Substitutions in a minibinder designed against an Actinomycetota histidine kinase

The target is a histidine kinase from Actinomycetota, possibly a single domain of the full protein. The binding site lies along its helices, where exposed hydrophobic side chains are interspersed with polar and charged ones.

Target sequence: MPGRQDEFRELADAFDAMLARLEAHVAEQRRFAANASHELRTPLAVSKSLLDVARTDPSHDTGEVLDRLQVVNTRAIDLTEALLLLSRADQRSFTRERVDLSLMAEEAAETLLPSRKRTASPSRPAATSPPRADRRRSCCN

The starting binder has 70 residues and forms two helices joined by a loop: MPLTEEEALDEAERASRRFSRVLDAADNGEYGDPRVAIDAIIEANLDLRDALRRFRDAHRRERRRRRRRR

Predicted structure:
């Protein structure tokens, strides 16, 4: 039987691979947030221009300005809803990876430290839904 | 007390400026966590939507007052 050093190396390699995937996941989310912020600048700039017309042009038709603002803001809201859907998909994938890593760490501890008394009830809610998802839903909905 | 049309326009302008600052913060990485950045962007966008609705409501109230004059 390969020694315990071979099993320890395989577990360490698995942890390193998982950490690398988590780092790549965070980097993807950061790029996504930056892309979304860029895409929202155009409708926001148009909204600011229309509000300036409402403030400064005495001949403006307020009803027409409000109609144009509604169109622009609806597009921005559609983009925001797309961001929310993608964020929820990323949260489910990230939560699953965090749960898997936590389970692997507990299993590795049992294998490598047989006299170790495991915490009978882990303090982390690894099997429960992440609180961030509920916060986002209440914030946006 | 319901907002006047001018007060509602002021609120919409402030909400628009706050949204711009949130987008700048997200671009500069100031939130750190990209999920916090996305949440802030969503909140700022919804705040602007709500301010624009109040602006429309205030405009409608002002039009009704003008029509009630002789």
């Amino acid at each position: 039987m390969p020694g315990r050093q071979d099993e320890f190396r395989e577990l360490a390699d698995a942890f390193d691979a998982m950490l690398a995937r988590l780092e790549a996941h965070v980097a993807e989310q950061r790029r996504f947030a930056a892309n979304a912020s860029h895409e929202l600048r155009t409708p926001l700039a148009v909204s600011k221009s229309l509000l300036d017309v409402a403030r400064t042009d005495p001949s403006h038709d307020t009803g027409e300005v409000l109609d144009r603002l509604q169109v622009v803001n609806t597009r921005a809201i559609d983009l925001t809803e797309a961001l929310l859907l993608l964020s929820r998909a990323d949260q489910r994938s990230f939560t699953r990876e965090r749960v898997d890593l936590s389970l692997m760490a507990e299993e590795a501890a049992e294998t490598l430290l047989p006299s170790r008394k495991r915490t009978a009830s882990p303090s982390r809610p690894a099997a429960t839904s992440p609180p961030r998802a509920d916060r986002r839903r209440s914030c946006c909905n | 007390m319901p907002l006047t049309e001018e007060e509602a326009l002021d609120e919409a302008e402030r909400a628009s400026r706050r949204f711009s600052r949130v987008l700048d913060a997200a671009d500069n990485g100031e939130y750190g966590d990209p999920r916090v950045a996305i949440d802030a962007i969503i909140e700022a966008n919804l705040d602007l939507r709500d301010a624009l609705r109040r602006f429309r409501d205030a405009h409608r109230r002002e039009r009704r007052r003008r029509r009630r004059r002789r």

All structures and changes in binding are computed, not measured. Each design is made from, and compared with, the best one so far, called the parent.

1. Versus the parent, the R49E variant is probably a much weaker binder. In the binder's second helix, Glu49 packs against target Ile77 just as Arg49 does, while binder Phe55 and Arg56 lose packing with target Thr62 and Leu66, respectively. The charge reversal may be responsible, but the contacts do not explain so large a loss. The parent is retained.

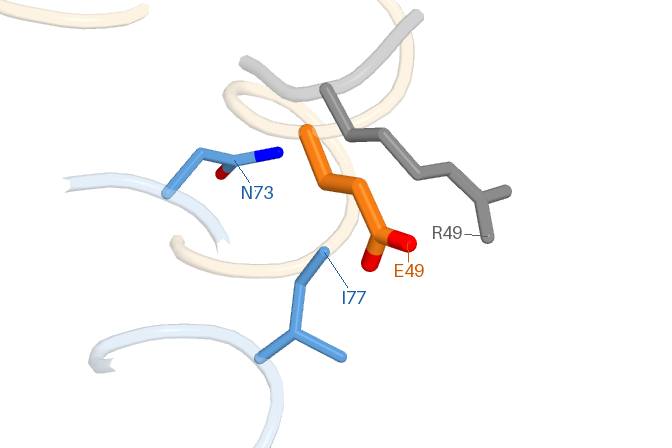
R49E near target Asn73 and Ile77, with the old side chain in gray, the new one in orange and target residues in blue. These views use one predicted model apiece and draw its polar contacts as dashes; the description keeps to bonds found in a majority of the models.

2. The substitution R35Q is predicted to stabilize binding. Early in the second helix, Arg35 lies against target Gln29 and Gln91, whereas Gln35 forms a hydrogen bond to target Ser87. A shorter, neutral amide may suit this polar patch better than a long cation. This design becomes the parent.

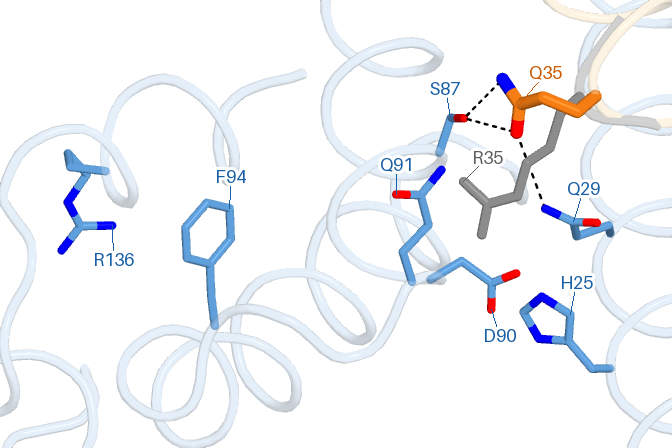
R35Q with target Gln29, Ser87 and Gln91.

3. After L52V, the binder is expected to hold the target more loosely than the parent does. Leu52, in the second helix, packs against target Leu69 and Asn73, which Val52 only grazes. Binder Ser20 and Arg56 also lose hydrogen bonds, despite some new packing elsewhere. Valine probably leaves a gap here and has no polar group to compensate. The substitution is dropped.

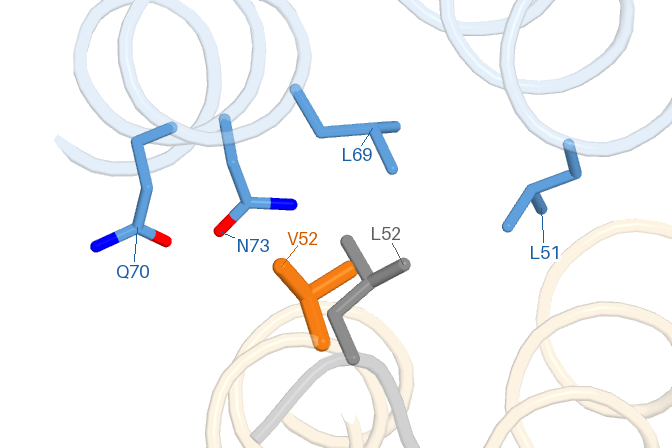
L52V with target Leu69, Gln70 and Asn73.

4. Versus the parent, the S16H/I42V variant is probably the stronger binder. In the first helix, Ser16 hardly reaches the target, but His16 packs against target Leu44, Ser47, Lys48 and Leu51 and hydrogen-bonds to the backbone of Leu44 and Lys48. In the second helix, Val42 keeps the isoleucine's contact with target Thr80 but loses Leu84. Better filling at position 16 is a plausible cause, although neither substitution is tested alone. Both are carried forward.

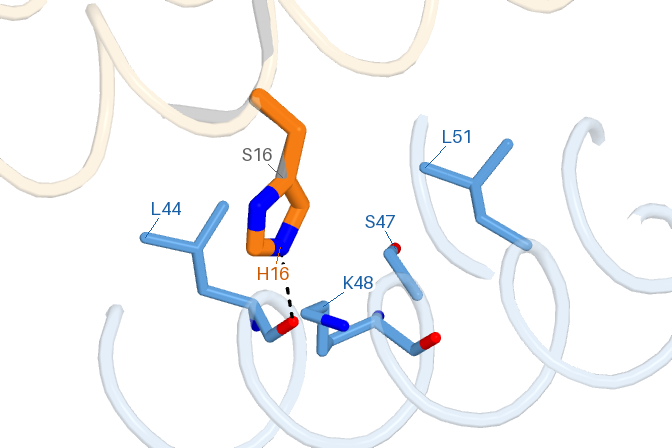
S16H with target Leu44, Ser47, Lys48 and Leu51.

5. The substitution E30L is predicted to be neutral for binding. Neither glutamate nor leucine at this binder loop position makes a lasting contact with the target, which probably explains the indifference. Binder Gln35 gains a hydrogen bond to target Gln29 without evident benefit, and the parent stands.

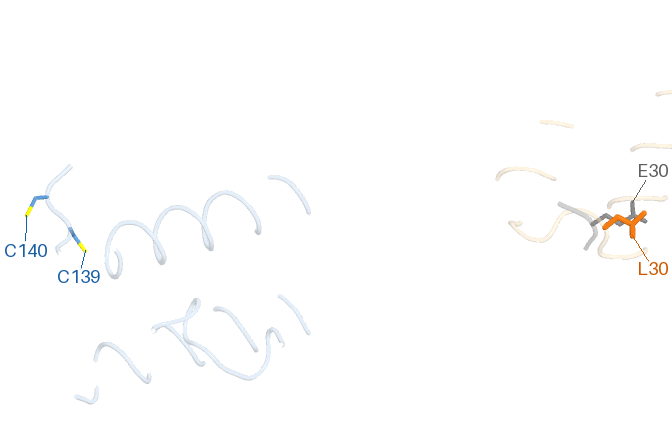
E30L with target Cys139 and Cys140.

6. After E5S and I38V, the modelled binder holds the target more loosely than the parent does. Glu5, in the first helix, only brushes target Thr62, and Ser5 has no stable contact. In the second helix, Ile38 packs against target Phe32 and Ala33, while Val38 reaches only Ala33. Reduced hydrophobic packing is a likely cause, though the two effects cannot be separated. Neither substitution is kept.

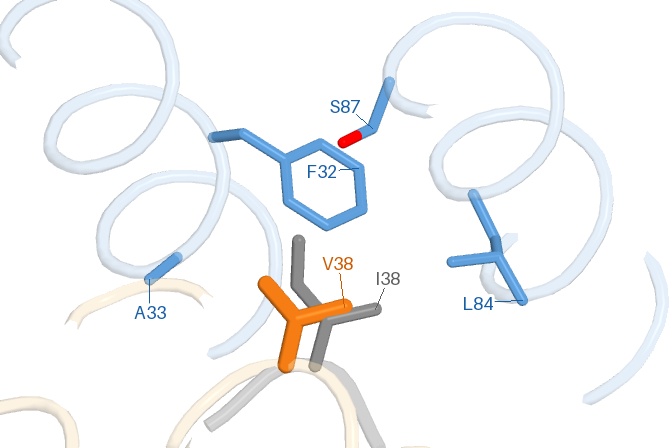
I38V with target Phe32 and Ala33.

7. Versus the parent, the L23V variant is probably an equally good binder. Val23, in the first helix, preserves the leucine's packing against target Ser37, Leu40, Arg41 and Leu44, but not its backbone hydrogen bond to Arg41. Binder Ile41 and Val42 gain contacts with target Thr80 and Leu84, respectively. Either aliphatic side chain appears adequate, and Leu23 stays.

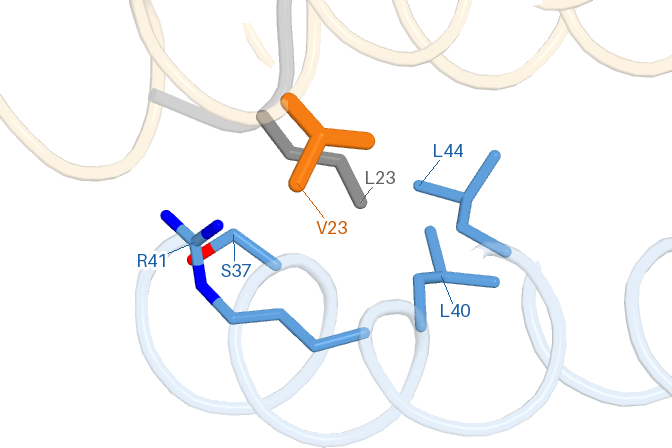
L23V with target Ser37, Leu40, Arg41 and Leu44.

8. The combination L9W/E13K/Y31F/P34E is predicted to destabilize binding severely, and no reliable binding mode emerges. In the parent's first helix, Leu9 packs against target Ala54 and Arg55, and Glu13 forms a salt bridge with Arg55. Binder Tyr31, in the loop, has no lasting contact, while Pro34 opens the second helix against target Gln29 and Arg30. Added bulk and a positive charge beside target Arg55 could both hurt, as could losing the proline. All four are discarded.

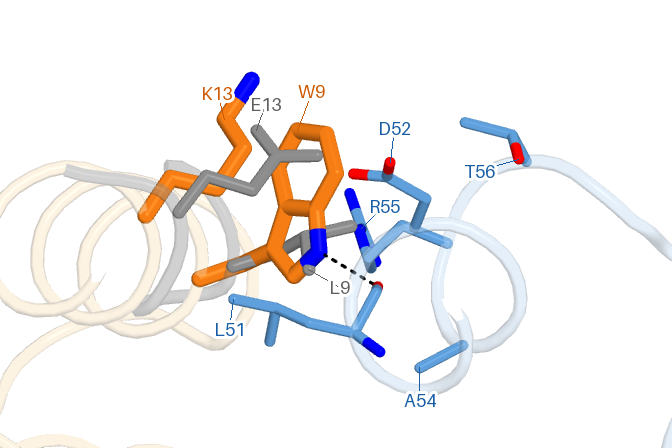
L9W and E13K with target Leu51, Asp52, Ala54 and Arg55.

9. After L9W and L23D, the binder is expected to hold the target far more loosely than the parent does, and its placement is again uncertain. Trp9 may crowd target Ala54 and Arg55, where leucine fits, while Asp23 would put a charge against target Leu40 and Leu44. L9W is shared with design 8, which makes it suspect without isolating its effect. The parent is retained.

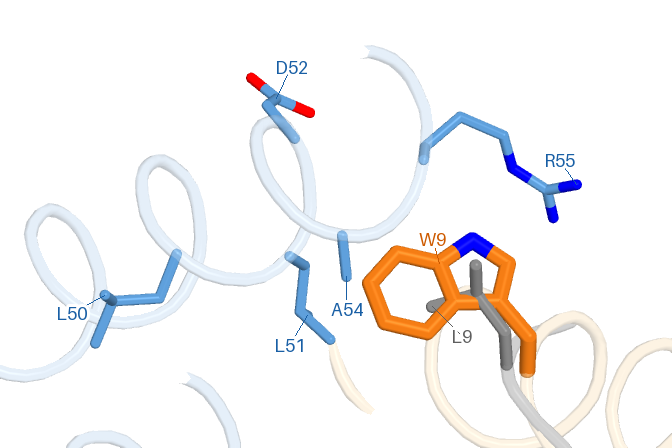
L9W, with the variant laid onto the parent's pose, beside target Leu51, Ala54 and Arg55.

10. Versus the parent, the F19L/F55W variant is probably the stronger binder. In the first helix, Leu19 keeps the phenylalanine's contact with target Leu44 but gives up Leu40. In the second, Phe55 touches target Thr62 and Leu66, and Trp55 extends this to Leu51, Ala54 and Leu69. The larger indole plausibly covers this hydrophobic patch better, although the gain belongs to the pair. This design becomes the parent.

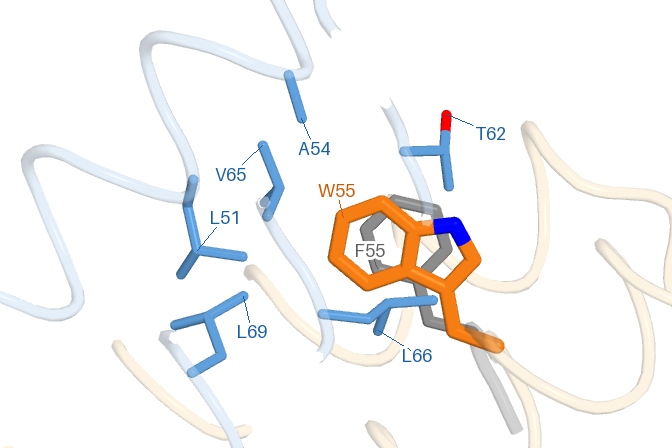
F55W with target Leu51, Ala54, Thr62, Leu66 and Leu69.

11. The pair D27V/Q35Y is predicted to be neutral for binding. Binder Asp27 hydrogen-bonds to target Ser37 and forms a salt bridge with Arg41, whereas Val27 simply rests against target His38. Binder Tyr35 exchanges the glutamine's hydrogen bond to target Ser87 for one to Gln91 and packs against Gln29, Ser87 and Gln91. Gains and losses may cancel, and the parent stands.

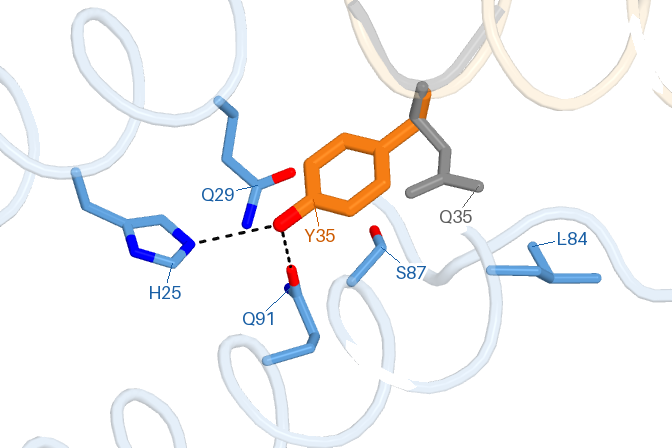
Q35Y with target Gln29, Ser87 and Gln91.

12. After E13K, R49K, L52I and W55Y, the modelled binder holds the target far more loosely than the parent does. Binder Lys13 pairs with target Asp52 but sits near the like charge of Arg55, the glutamate's former partner. Binder Tyr55 retains only target Ala54 and Leu66 from the tryptophan's patch. Binder Lys49 and Ile52 keep their predecessors' contacts, so repulsion at 13 and reduced coverage at 55 are the more evident, though unproven, causes. None is kept.

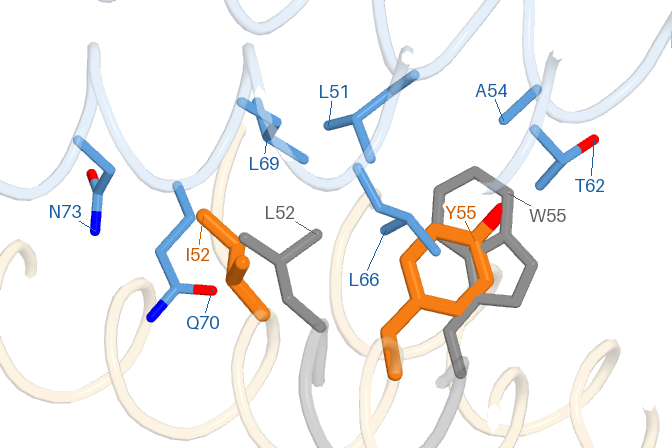
W55Y and L52I with target Leu51, Ala54, Leu66, Leu69 and Asn73.

13. Versus the parent, the E6D variant is probably an equally good binder. Near the start of the first helix, Glu6 forms a salt bridge with target Arg55, which the shorter Asp6 scarcely reaches. Binder Asp10 and Glu13 also pair with this arginine and may make the bridge dispensable. Glu6 stays.

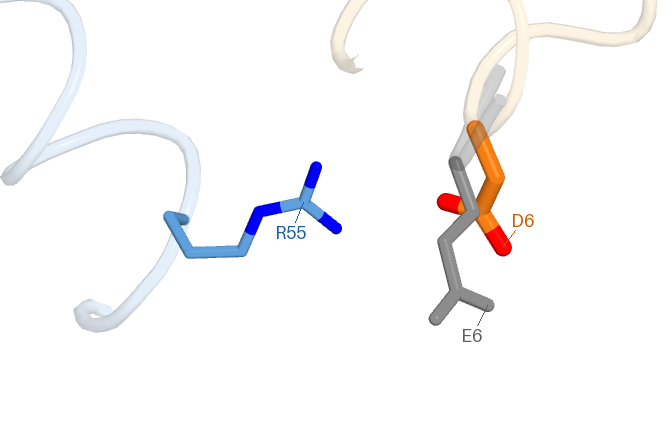
E6D with target Arg55.

14. The combination A26V/N45V/L48F/L52T is predicted to stabilize binding. Late in the first helix, Val26 reaches target Ala33 and Ser37, where alanine has no stable contact. In the second helix, Val45 loses the asparagine's backbone hydrogen bond to target Asn73 but extends its packing from Ile77 to Leu40, Ala76 and Thr80. Binder Leu48 only grazes target Asn73, whereas Phe48 packs against Ser47, Leu51, Leu69 and Asn73. Binder Thr52 replaces the leucine's packing with a hydrogen bond to Asn73. This bond and the neighboring ring may explain why a small residue is tolerated at 52 here, unlike in design 3. No substitution can be credited individually, and all four are carried forward.

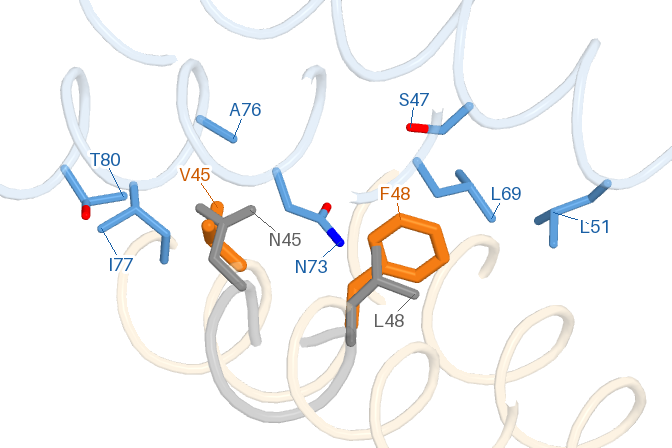
N45V and L48F with target Ser47, Leu51, Leu69, Asn73, Ala76, Ile77 and Thr80.

15. After D24Q and V45T, the binder is expected to hold the target about as tightly as the parent does. In the first helix, Gln24 loses the aspartate's salt bridge with target Arg41. Binder Thr45, similar in shape to valine, keeps target Ala76 and Thr80 but loses Leu40 and Ile77. The contacts do not show why these losses cost so little. The parent stands.

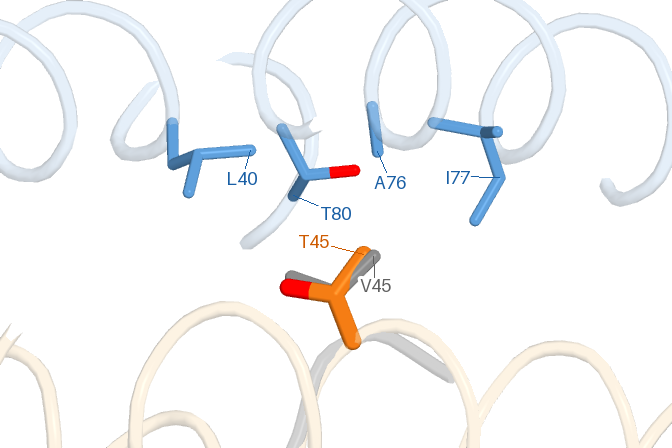
V45T with target Leu40, Ala76, Ile77 and Thr80.

16. Versus the parent, the H16V/D27P variant is probably an equally good binder. Binder Val16 packs against target Lys48 and Leu51 without the histidine's hydrogen bonds, and Pro27 gives up the aspartate's bonds to target Ser37 and Arg41. Possibly in compensation, binder Ser20 gains a hydrogen bond to target Lys48, and Leu23 regains contact with target Leu44. Neither His16 nor Asp27 appears essential, but both stay.

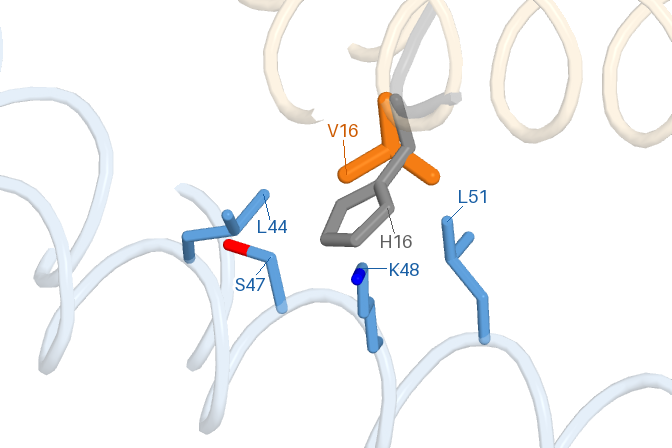
H16V with target Leu44, Ser47, Lys48 and Leu51.

17. The substitution F48Y is predicted to be neutral for binding. Binder Tyr48 adds a hydrogen bond to target Ser47 and still packs against Ser47, Leu51 and Asn73, but loses Leu69. Some packing elsewhere also disappears, perhaps offsetting the new bond. The parent is retained.

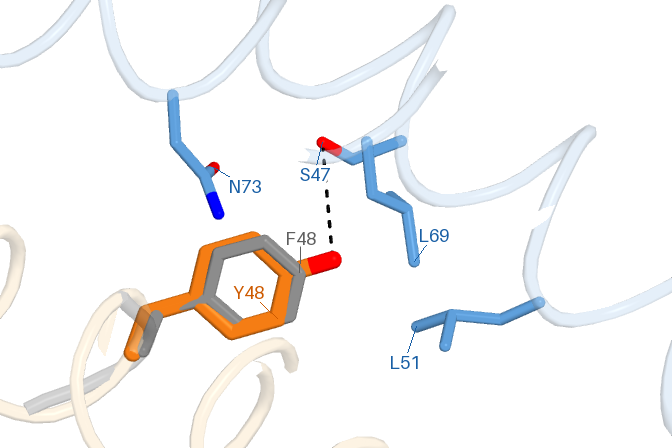
F48Y with target Ser47, Leu51, Leu69 and Asn73.

The best design overall is design 14, which carries S16H, F19L, A26V, R35Q, I42V, N45V, L48F, L52T and F55W. It is predicted to bind far better than the starting design, with a confidently modelled interface.

Final sequence: MPLTEEEALDEAERAHRRLSRVLDAVDNGEYGDPQVAIDAIVEAVLDFRDATRRWRDAHRRERRRRRRRR

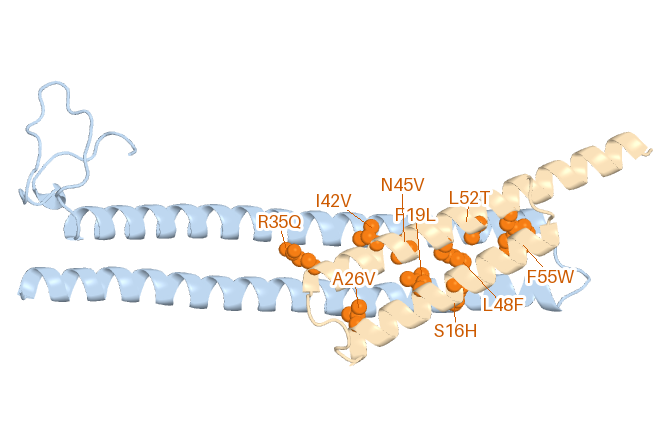
The final complex, with the target in pale blue, the binder in pale orange and side chains that differ from the start as orange spheres.

The predictions favor a binder whose two helices cover the target's hydrophobic surface closely, although much of the evidence comes from combined substitutions. On the second helix, they favor tryptophan at 55 and an aromatic ring at 48, both against target Leu51 and its neighbors. They also favor isoleucine at 38, valine or threonine at 45, and threonine at 52 when Phe48 is beside it. On the first helix, the preferred residues are leucine at 9, histidine or valine at 16, leucine or valine at 23, and valine at 26.

Among polar positions, the predictions favor glutamine over arginine at binder position 35 and support keeping Arg49 and Glu13, the latter facing target Arg55. The salt bridges from binder positions 6, 24 and 27 appear replaceable. The clearest substitutions to avoid are glutamate at 49 and, on its own, valine at 52. Tryptophan at 9, lysine at 13, aspartate at 23, glutamate at 34, valine at 38 and tyrosine at 55 also warrant caution, since they occur only in combinations predicted to bind less well.